# Fitting a nanobody to a response regulator

A phenylalanine projects from a helix in the middle of this site, with a strand and several charged side chains nearby. The target is a two-component response regulator from Enterobacterales, and the binder is a 116-residue nanobody. All structures and outcomes here are computed, and none has been measured experimentally.

Target sequence: MKAIIVEDEFLAQEELSYLIKQHSSITIEATFDDGLEVLKYLQNHQVDAIFLDINIPSLDGVLLAQNISKFAQRPAIIFITAYKEHAVEAFEIEAFDYILKPYHEARIVTMLQKLEAQHSRSQAQPNSSSRPDAAATALT

Starting nanobody: QLQLVESGGGLVQAGGSLRLSCTASGSANMVGWFRQGPGKEREFVAVILWDDGSTYYVDSVKGRFTISRDNAKNTLYLQMNSLKSEDTAVYYCAALAFEYGPQTYWGKGTRVTVSS

Predicted structure:
């Protein structure tokens, strides 16, 4: 599972990277402190998840998330932010999660476990079993 | 697969009160209320965050509406006081629930009519 981090504060970026490495099999492909750099990167790279602070330079993190949410193969969007007032946008873009800073480590660990579990389900065939022509599940 | 069922809508006079309920079939990490008035787009009303119980309201309802949660019943409430005709809308419960995937789950809505 491939992800990127979008966070302009170095210590916050490093803390999140550490938790992801310690508590998941997620590969951090890149980290960004600027929203326009994210858009350039995503033109040529696909990722499975984006960990996003809303307060980033150059491009509003909400606007960035809205653009990414319209991709044909959209990544999961996880907001990690100090701002409560943008929670409504998480509903509109169908974010995977919205986490307030400061966070407890357990909150990140739980989110990572659920994120990986959801990714594993999406890698399985949506309407098939591991056996050919399973009985009622073949109700095509 | 998260199911959300709203109830408690009805006809009420301006200045009156009404309590909406939303029962969920499972846990959600963020739940809220939206509404859609006649000829308008759906708009945000209130949200409660699971992490610390923090609430956030649209300015037009601050001080009049209260969002709350009963975890034992998997139920979300919206207490609406000092109702105005502009509060007339279909009210929708919404949830983000990472157990069920990265999508917003919506109820069918409950209609509130505020008569003058």
């Amino acid at each position: 599972m491939k992800a990127i981090i979008v966070e302009d504060e170095f210590l916050a970026q490093e803390e999140l990277s550490y938790l992801i490495k310690q508590h998941s099999s997620i590969t951090i492909e890149a980290t960004f402190d600027d929203g326009l750099e994210v858009l350039k990167y995503l033109q040529n790279h696909q990722v499975d998840a984006i960990f996003l602070d809303i307060n980033i330079p150059s491009l509003d993190g909400v606007l960035l998330a809205q653009n990414i949410s319209k991709f044909a193969q959209r990544p999961a969007i996880i907001f990690i932010t100090a701002y409560k007032e943008h929670a409504v946008e998480a509903f509109e873009i169908e974010a995977f999660d919205y986490i307030l800073k400061p966070y407890h480590e357990a909150r990140i660990v739980t989110m990572l476990q659920k994120l990986e579990a959801q990714h594993s389900r999406s890698q399985a065939q949506p309407n098939s079993s591991s056996r050919p022509d399973a009985a009622a599940t073949a109700l095509t | 697969q998260l199911q959300l069922v709203e109830s408690g809508g009805g006809l009420v006079q301006a200045g009156g009160s009404l309590r909406l309920s939303c029962t969920a079939s499972g846990s959600a990490n963020m739940v809220g209320w939206f509404r859609q008035g006649p000829g308008k787009e759906r708009e945000f009303v209130a949200v409660i965050l699971w992490d610390d119980g923090s609430t956030y309201y649209v300015d037009s309802v601050k001080g009049r509406f209260t969002i709350s949660r009963d975890n034992a019943k998997n139920t979300l409430y919206l207490q609406m006081n000092s109702l105005k005709s502009e509060d007339t809308a279909v009210y929708y419960c919404a949830a983000l629930a990472f157990e069920y995937g990265p999508q917003t789950y919506w109820g069918k809505g409950t209609r509130v009519t505020v008569s003058s």

Numbering is sequential along each chain, with no antibody scheme. That phenylalanine, target Phe91, starts out surrounded by binder Met30, Phe34, Val47, Ala94, Leu96 and Thr104. To one side, binder Asp51 forms a salt bridge with target Arg107.

## 1. Position 98

The p.Phe98Thr variant gains predicted affinity and becomes the current lead. In the binder's third loop, Phe98 lies against target Phe96, Asp97 and Lys114, whereas threonine holds no lasting contact. Binder Met30, Leu96 and Ala97, however, now reach target Ala90, Glu94 and Asp97, respectively. Removing the ring may let its neighbours settle closer.

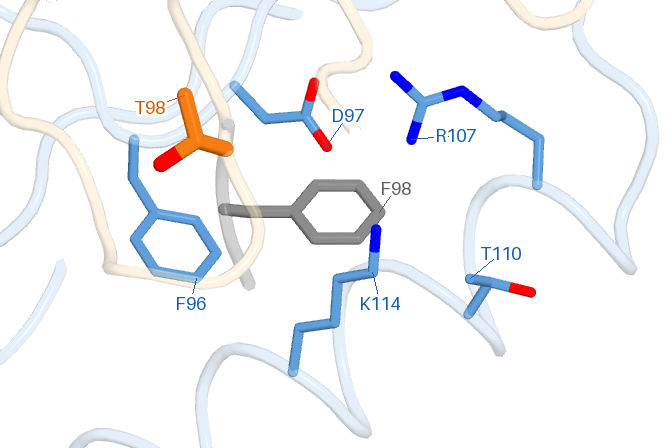
The p.Phe98Thr site, with the old side chain gray, the new one orange, and target residues including Phe96, Asp97 and Lys114 blue. Throughout, dashed lines are the polar contacts of just the one model drawn; a bond that most other predictions lack is treated as absent in the text.

## 2. Position 56

For p.Tyr56Gln, predicted affinity is about flat, so the current lead stays. Tyrosine rests on target loop residues Lys84 and Glu85, while glutamine touches Glu85 and hydrogen-bonds to its backbone. Binder Asn29 gains a hydrogen bond to target Asp97, and binder Thr55 loses one to target Lys84. These exchanges appear to cancel.

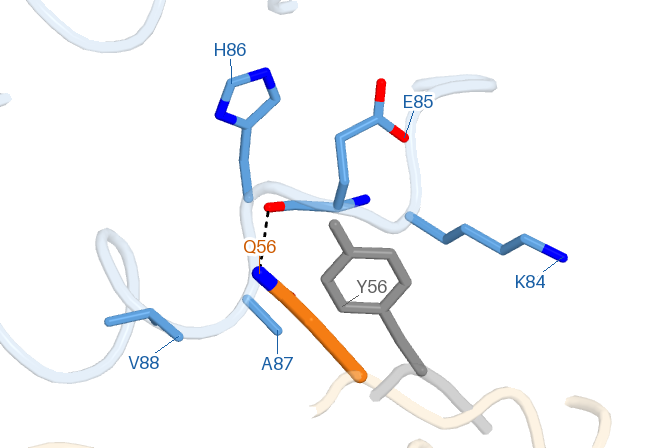
Mutation p.Tyr56Gln beside target Lys84, Glu85 and Val88.

## 3. Position 102

The predicted effect of p.Pro102Leu on binding is negative, and proline is kept. Leucine retains the contact with target Phe96 and adds Gln118, but the nanobody shifts. Binder Asn29 gains a hydrogen bond to target Lys114, while contacts to target Lys84, Ala87 and Asp97 are lost. Accommodating the longer side chain probably disturbs the fit elsewhere.

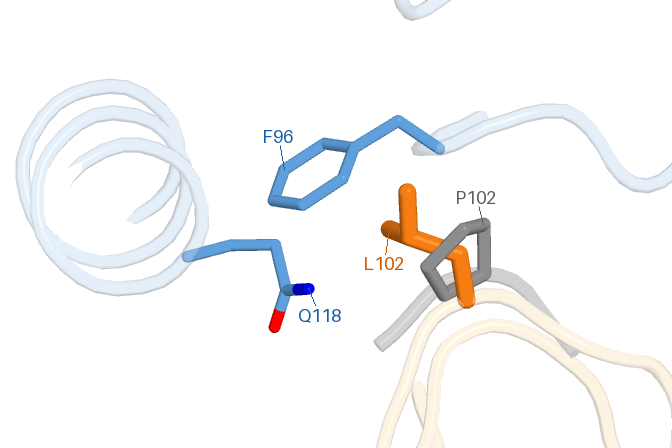
Mutation p.Pro102Leu near target Phe96 and Gln118, with the old binder laid onto the new pose.

## 4. Position 56

With p.Tyr56Gly, modelled target engagement falls far below that of the current lead. No reliable pose emerges, so there are no new contacts to read. Since glutamine is tolerated here, the position seems to need a side chain that reaches the target's Lys84–Glu85 loop, though glycine may also loosen the binder's backbone.

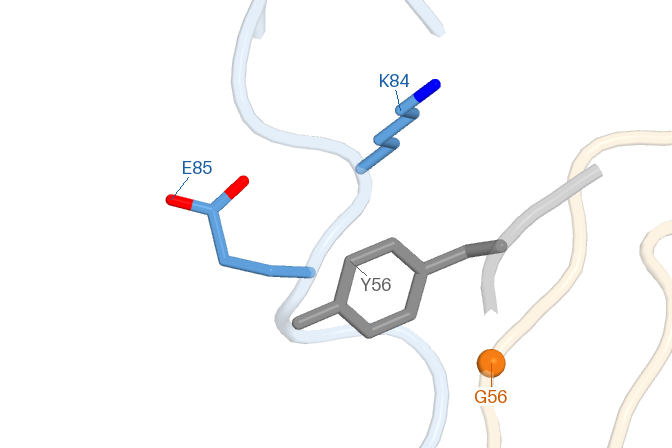
The p.Tyr56Gly site with target Lys84 and Glu85.

## 5. Positions 94 and 103

Against this target, p.Ala94Tyr/p.Gln103Tyr makes for a far worse predicted binder, which cannot be placed with confidence. In the current lead, Ala94 sits against target Phe91, and Gln103 only grazes target Glu94. Crowding around Phe91 is a plausible cause, but this candidate cannot separate the two mutations. Both are dropped.

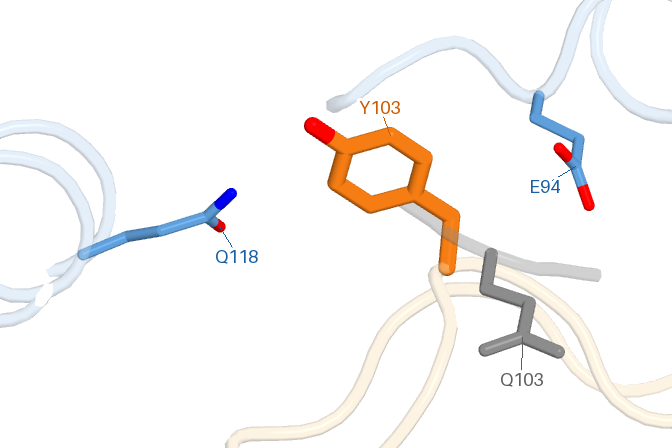
Mutation p.Gln103Tyr near target Glu94 and Gln118, with the variant laid onto the earlier pose.

## 6. Position 103

The affinity expected from p.Gln103Arg roughly equals that of the current lead, which stands. Arginine, like glutamine, only brushes target Glu94. No salt bridge appears, a reminder that placing opposite charges near each other does not ensure they pair.

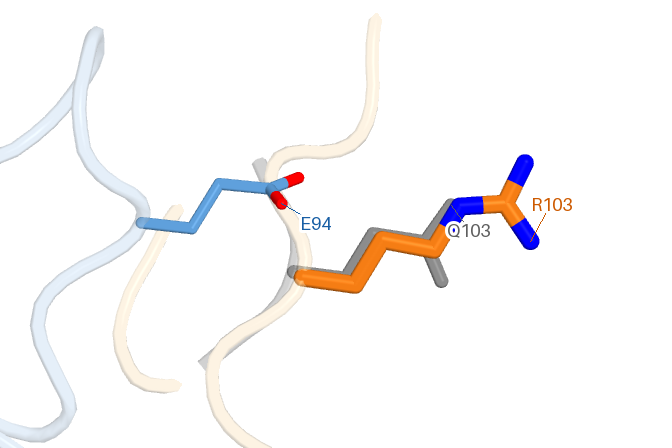
Mutation p.Gln103Arg beside target Glu94.

## 7. Position 96

The p.Leu96Trp variant loses a great deal of predicted affinity and is set aside. Binder Leu96 fits against target Ala90, Phe91 and Glu94, at the centre of the site. Tryptophan yields no dependable pose, which suggests that its broad, rigid rings cannot occupy the same space.

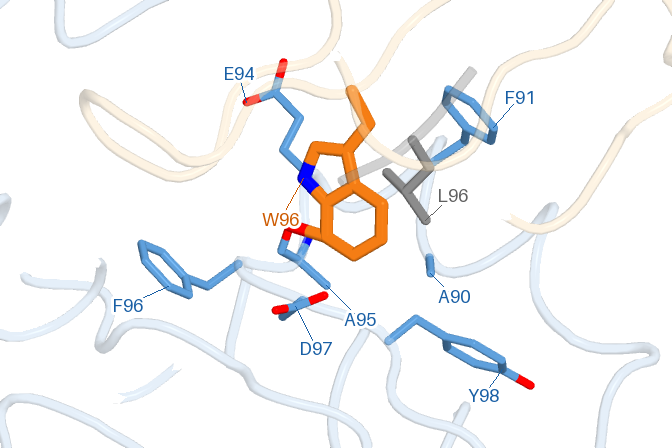
Mutation p.Leu96Trp among target Ala90, Phe91 and Glu94.

## 8. Position 49

For p.Leu49Phe, predicted affinity is sharply up, and this candidate becomes the current lead. Leucine touches only target Leu100, whereas phenylalanine spans target Lys84, Tyr98 and Leu100. The ring appears to cover a largely nonpolar surface between loop and strand, outweighing the lost contact between binder Met30 and target Ala90.

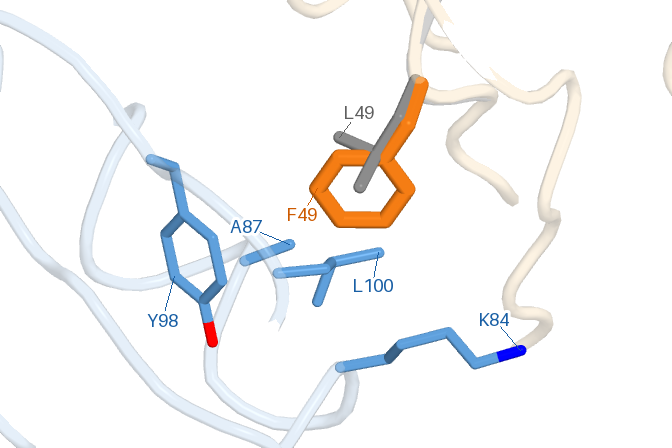
Mutation p.Leu49Phe with target Lys84, Ala87, Tyr98 and Leu100, the old binder laid onto the new pose.

## 9. Positions 30 and 97

The computed effect of p.Met30Phe/p.Ala97Tyr on binding is negative, so neither is kept. Phenylalanine meets the same target residues as methionine: Ala87, Phe91 and Tyr98. Tyrosine gives up alanine's contact with target Asp97. The pose moves, bringing binder Thr104 against target Phe91 but parting binder Leu96 from target Glu94. Extra bulk at either position could be responsible.

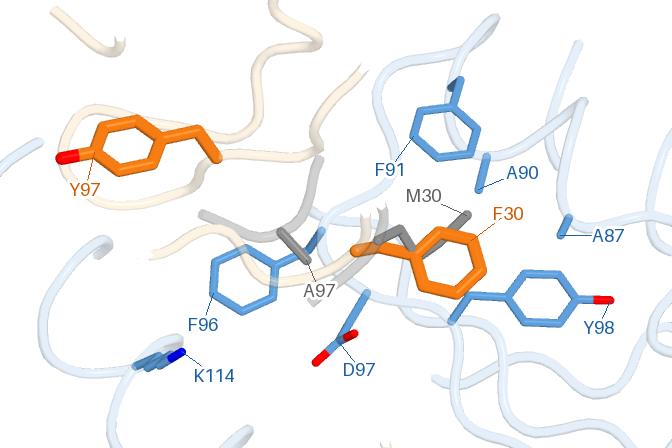
Mutations p.Met30Phe/p.Ala97Tyr with target Ala87, Phe91, Asp97 and Tyr98.

## 10. Positions 49 and 102

With p.Phe49Leu/p.Pro102Gln, predicted engagement is greatly reduced, and the current lead stays. Leucine keeps target Leu100 but gives up Lys84 and Tyr98. Glutamine preserves proline's contact with target Phe96 and adds a backbone hydrogen bond to target Gln118. Undoing candidate 8 could account for the drop, leaving glutamine's own effect unknown.

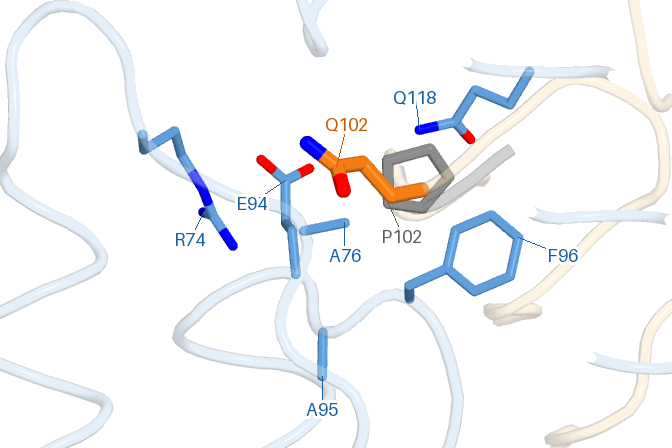
Mutation p.Pro102Gln near target Phe96 and Gln118.

## 11. Positions 30 and 98

The pair p.Met30Leu/p.Thr98Glu makes for a better predicted binder, and both are carried forward. Leucine keeps only target Phe91 of methionine's three partners. Glutamate trades threonine's backbone hydrogen bond to target Lys114 for packing against that lysine and target Phe96. Its charge may suit the lysine, although no salt bridge is seen.

Binder Asn29 now touches target Asp97 and hydrogen-bonds to target Lys114 and the Phe96 backbone, while binder Ala97 and Thr104 lose some packing. Neither mutation can be credited alone.

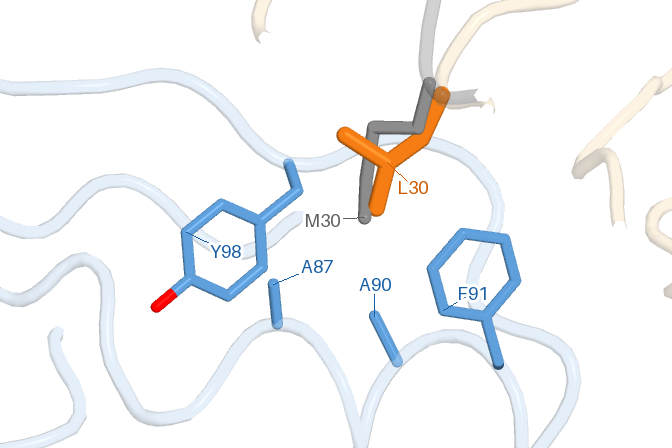
Mutation p.Met30Leu among target Ala87, Ala90, Phe91 and Tyr98.

## 12. Position 96

The p.Leu96Phe variant suffers a large loss of predicted affinity, so leucine stays. Where leucine nestles against target Ala90, Phe91 and Glu94, phenylalanine gives no trustworthy pose. Together with tryptophan's result, this suggests that shape matters here beyond hydrophobicity.

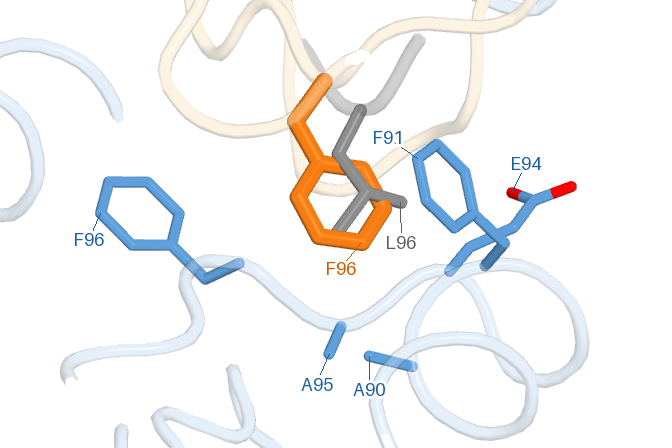
The p.Leu96Phe site with target Ala90, Phe91 and Glu94.

## 13. Positions 30 and 31

For p.Leu30Gln/p.Val31Met, computed affinity is steeply down, and both are discarded. Glutamine replaces leucine's packing on target Phe91 with a hydrogen bond to the target Tyr98 backbone. Methionine, like valine, scarcely reaches Phe91. Binder Asn29 switches a hydrogen bond from target Phe96 to Asp97, and binder Leu96 leaves target Glu94. Lost nonpolar cover on Phe91 is a likely cost, though methionine may contribute.

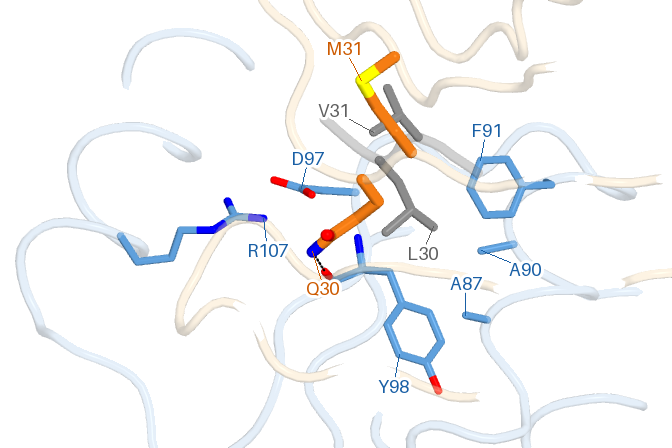
Mutations p.Leu30Gln/p.Val31Met near target Phe91, Asp97 and Tyr98.

## 14. Positions 101 and 102

The predicted effect of p.Gly101Ala/p.Pro102Ala is roughly neutral, leaving the current lead in place. Binder residue 101 still skims target Gln118, and residue 102 still rests on target Phe96. The third loop gains contacts with target Gln118 and Arg121 but loses one with Glu94. Proline's ring seems dispensable, at least in this pairing.

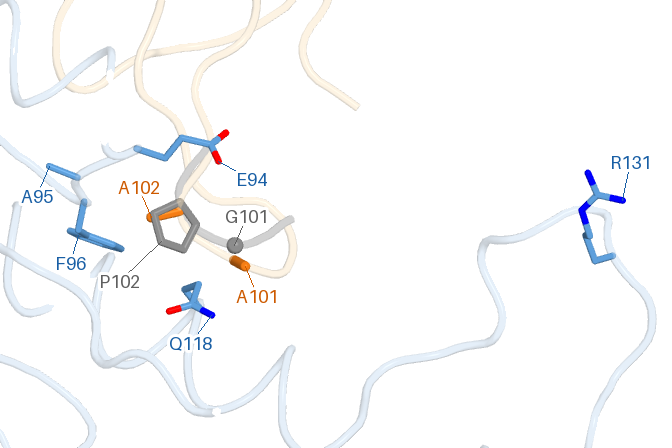
Mutations p.Gly101Ala/p.Pro102Ala with target Phe96, Gln118 and Arg131.

## 15. Position 49

With p.Phe49Ser, modelled engagement is much weaker than in the current lead, which keeps phenylalanine. The ring's packing on target Lys84, Ala87, Tyr98 and Leu100 gives way to a hydrogen bond with target Arg107. Binder Val47 and Glu98 also lose packing. New salt bridges, from binder Asp51 and Glu98 to target Lys114 and Arg121 respectively, apparently cannot replace the buried ring.

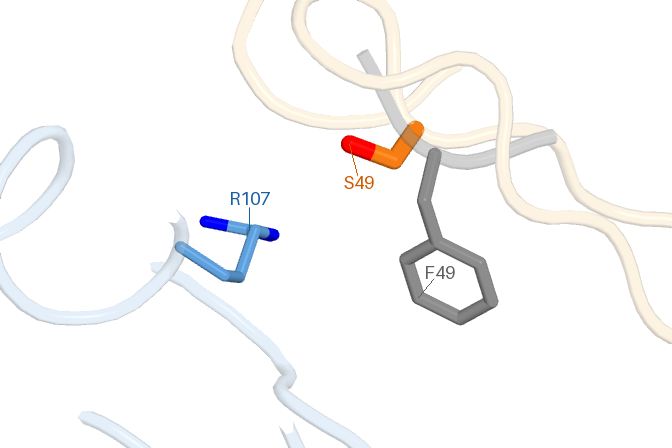
Mutation p.Phe49Ser beside target Arg107, with the old binder laid onto the new pose.

## 16. Positions 99 and 101

The affinity predicted for p.Glu99His/p.Gly101Met trails that of the current lead, so neither is adopted. Histidine keeps the backbone hydrogen bond to target Arg121, and methionine, like glycine, hardly meets target Gln118. Binder Glu98 moves from target Lys114 to Gln118, and hydrogen bonds appear elsewhere. The contacts do not clearly explain the decline.

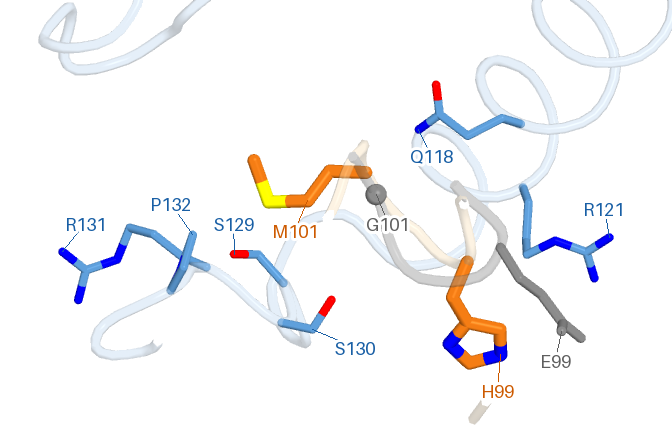
Mutations p.Glu99His/p.Gly101Met near target Gln118, Arg121 and Arg131.

## The resulting design

Candidate 11 is the best overall. It differs from the start by p.Met30Leu/p.Leu49Phe/p.Phe98Glu and is predicted to bind far better, with a confidently modelled interface.

Final sequence: QLQLVESGGGLVQAGGSLRLSCTASGSANLVGWFRQGPGKEREFVAVIFWDDGSTYYVDSVKGRFTISRDNAKNTLYLQMNSLKSEDTAVYYCAALAEEYGPQTYWGKGTRVTVSS

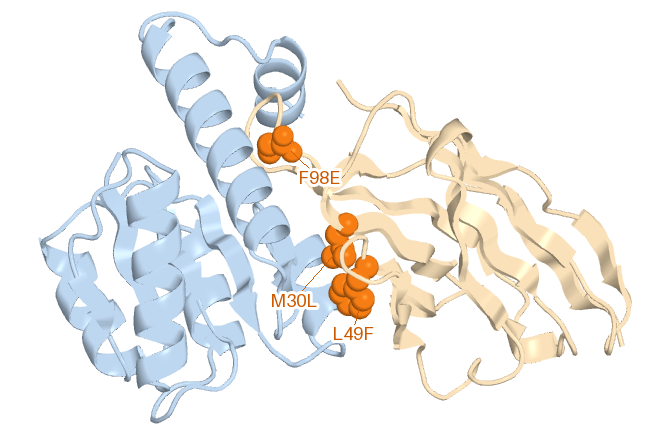
The whole final complex, with the target pale blue, the binder pale orange, and side chains that differ from the start as orange spheres.

## What this target wants

The predictions favor a close nonpolar collar around target Val88 and Phe91, built from binder Leu30, Phe34, Phe44, Val47, Ala94 and Leu96. They prefer an aromatic ring at binder position 49, against target Tyr98 and Leu100, and leucine at binder position 96. Position 56 does well with tyrosine or glutamine, both long enough to reach target Glu85.

At the rim, the favored design sets binder Asn29 and Glu98 against target Phe96 and Lys114, pairs binder Asp51 with target Arg107, and hydrogen-bonds binder Thr104 to target Phe91 and Glu94. Binder positions 101 to 103 tolerate paired alanines at the first two or arginine at the last.

In the binder, the predictions disfavor aromatics at 96, leucine or serine at 49, glycine at 56, phenylalanine at 98 and leucine at 102. Bulk at 94 and polarity at 30 are also suspect, though only from paired mutations. Across these candidates, added polar contacts do not make up for lost packing in the core.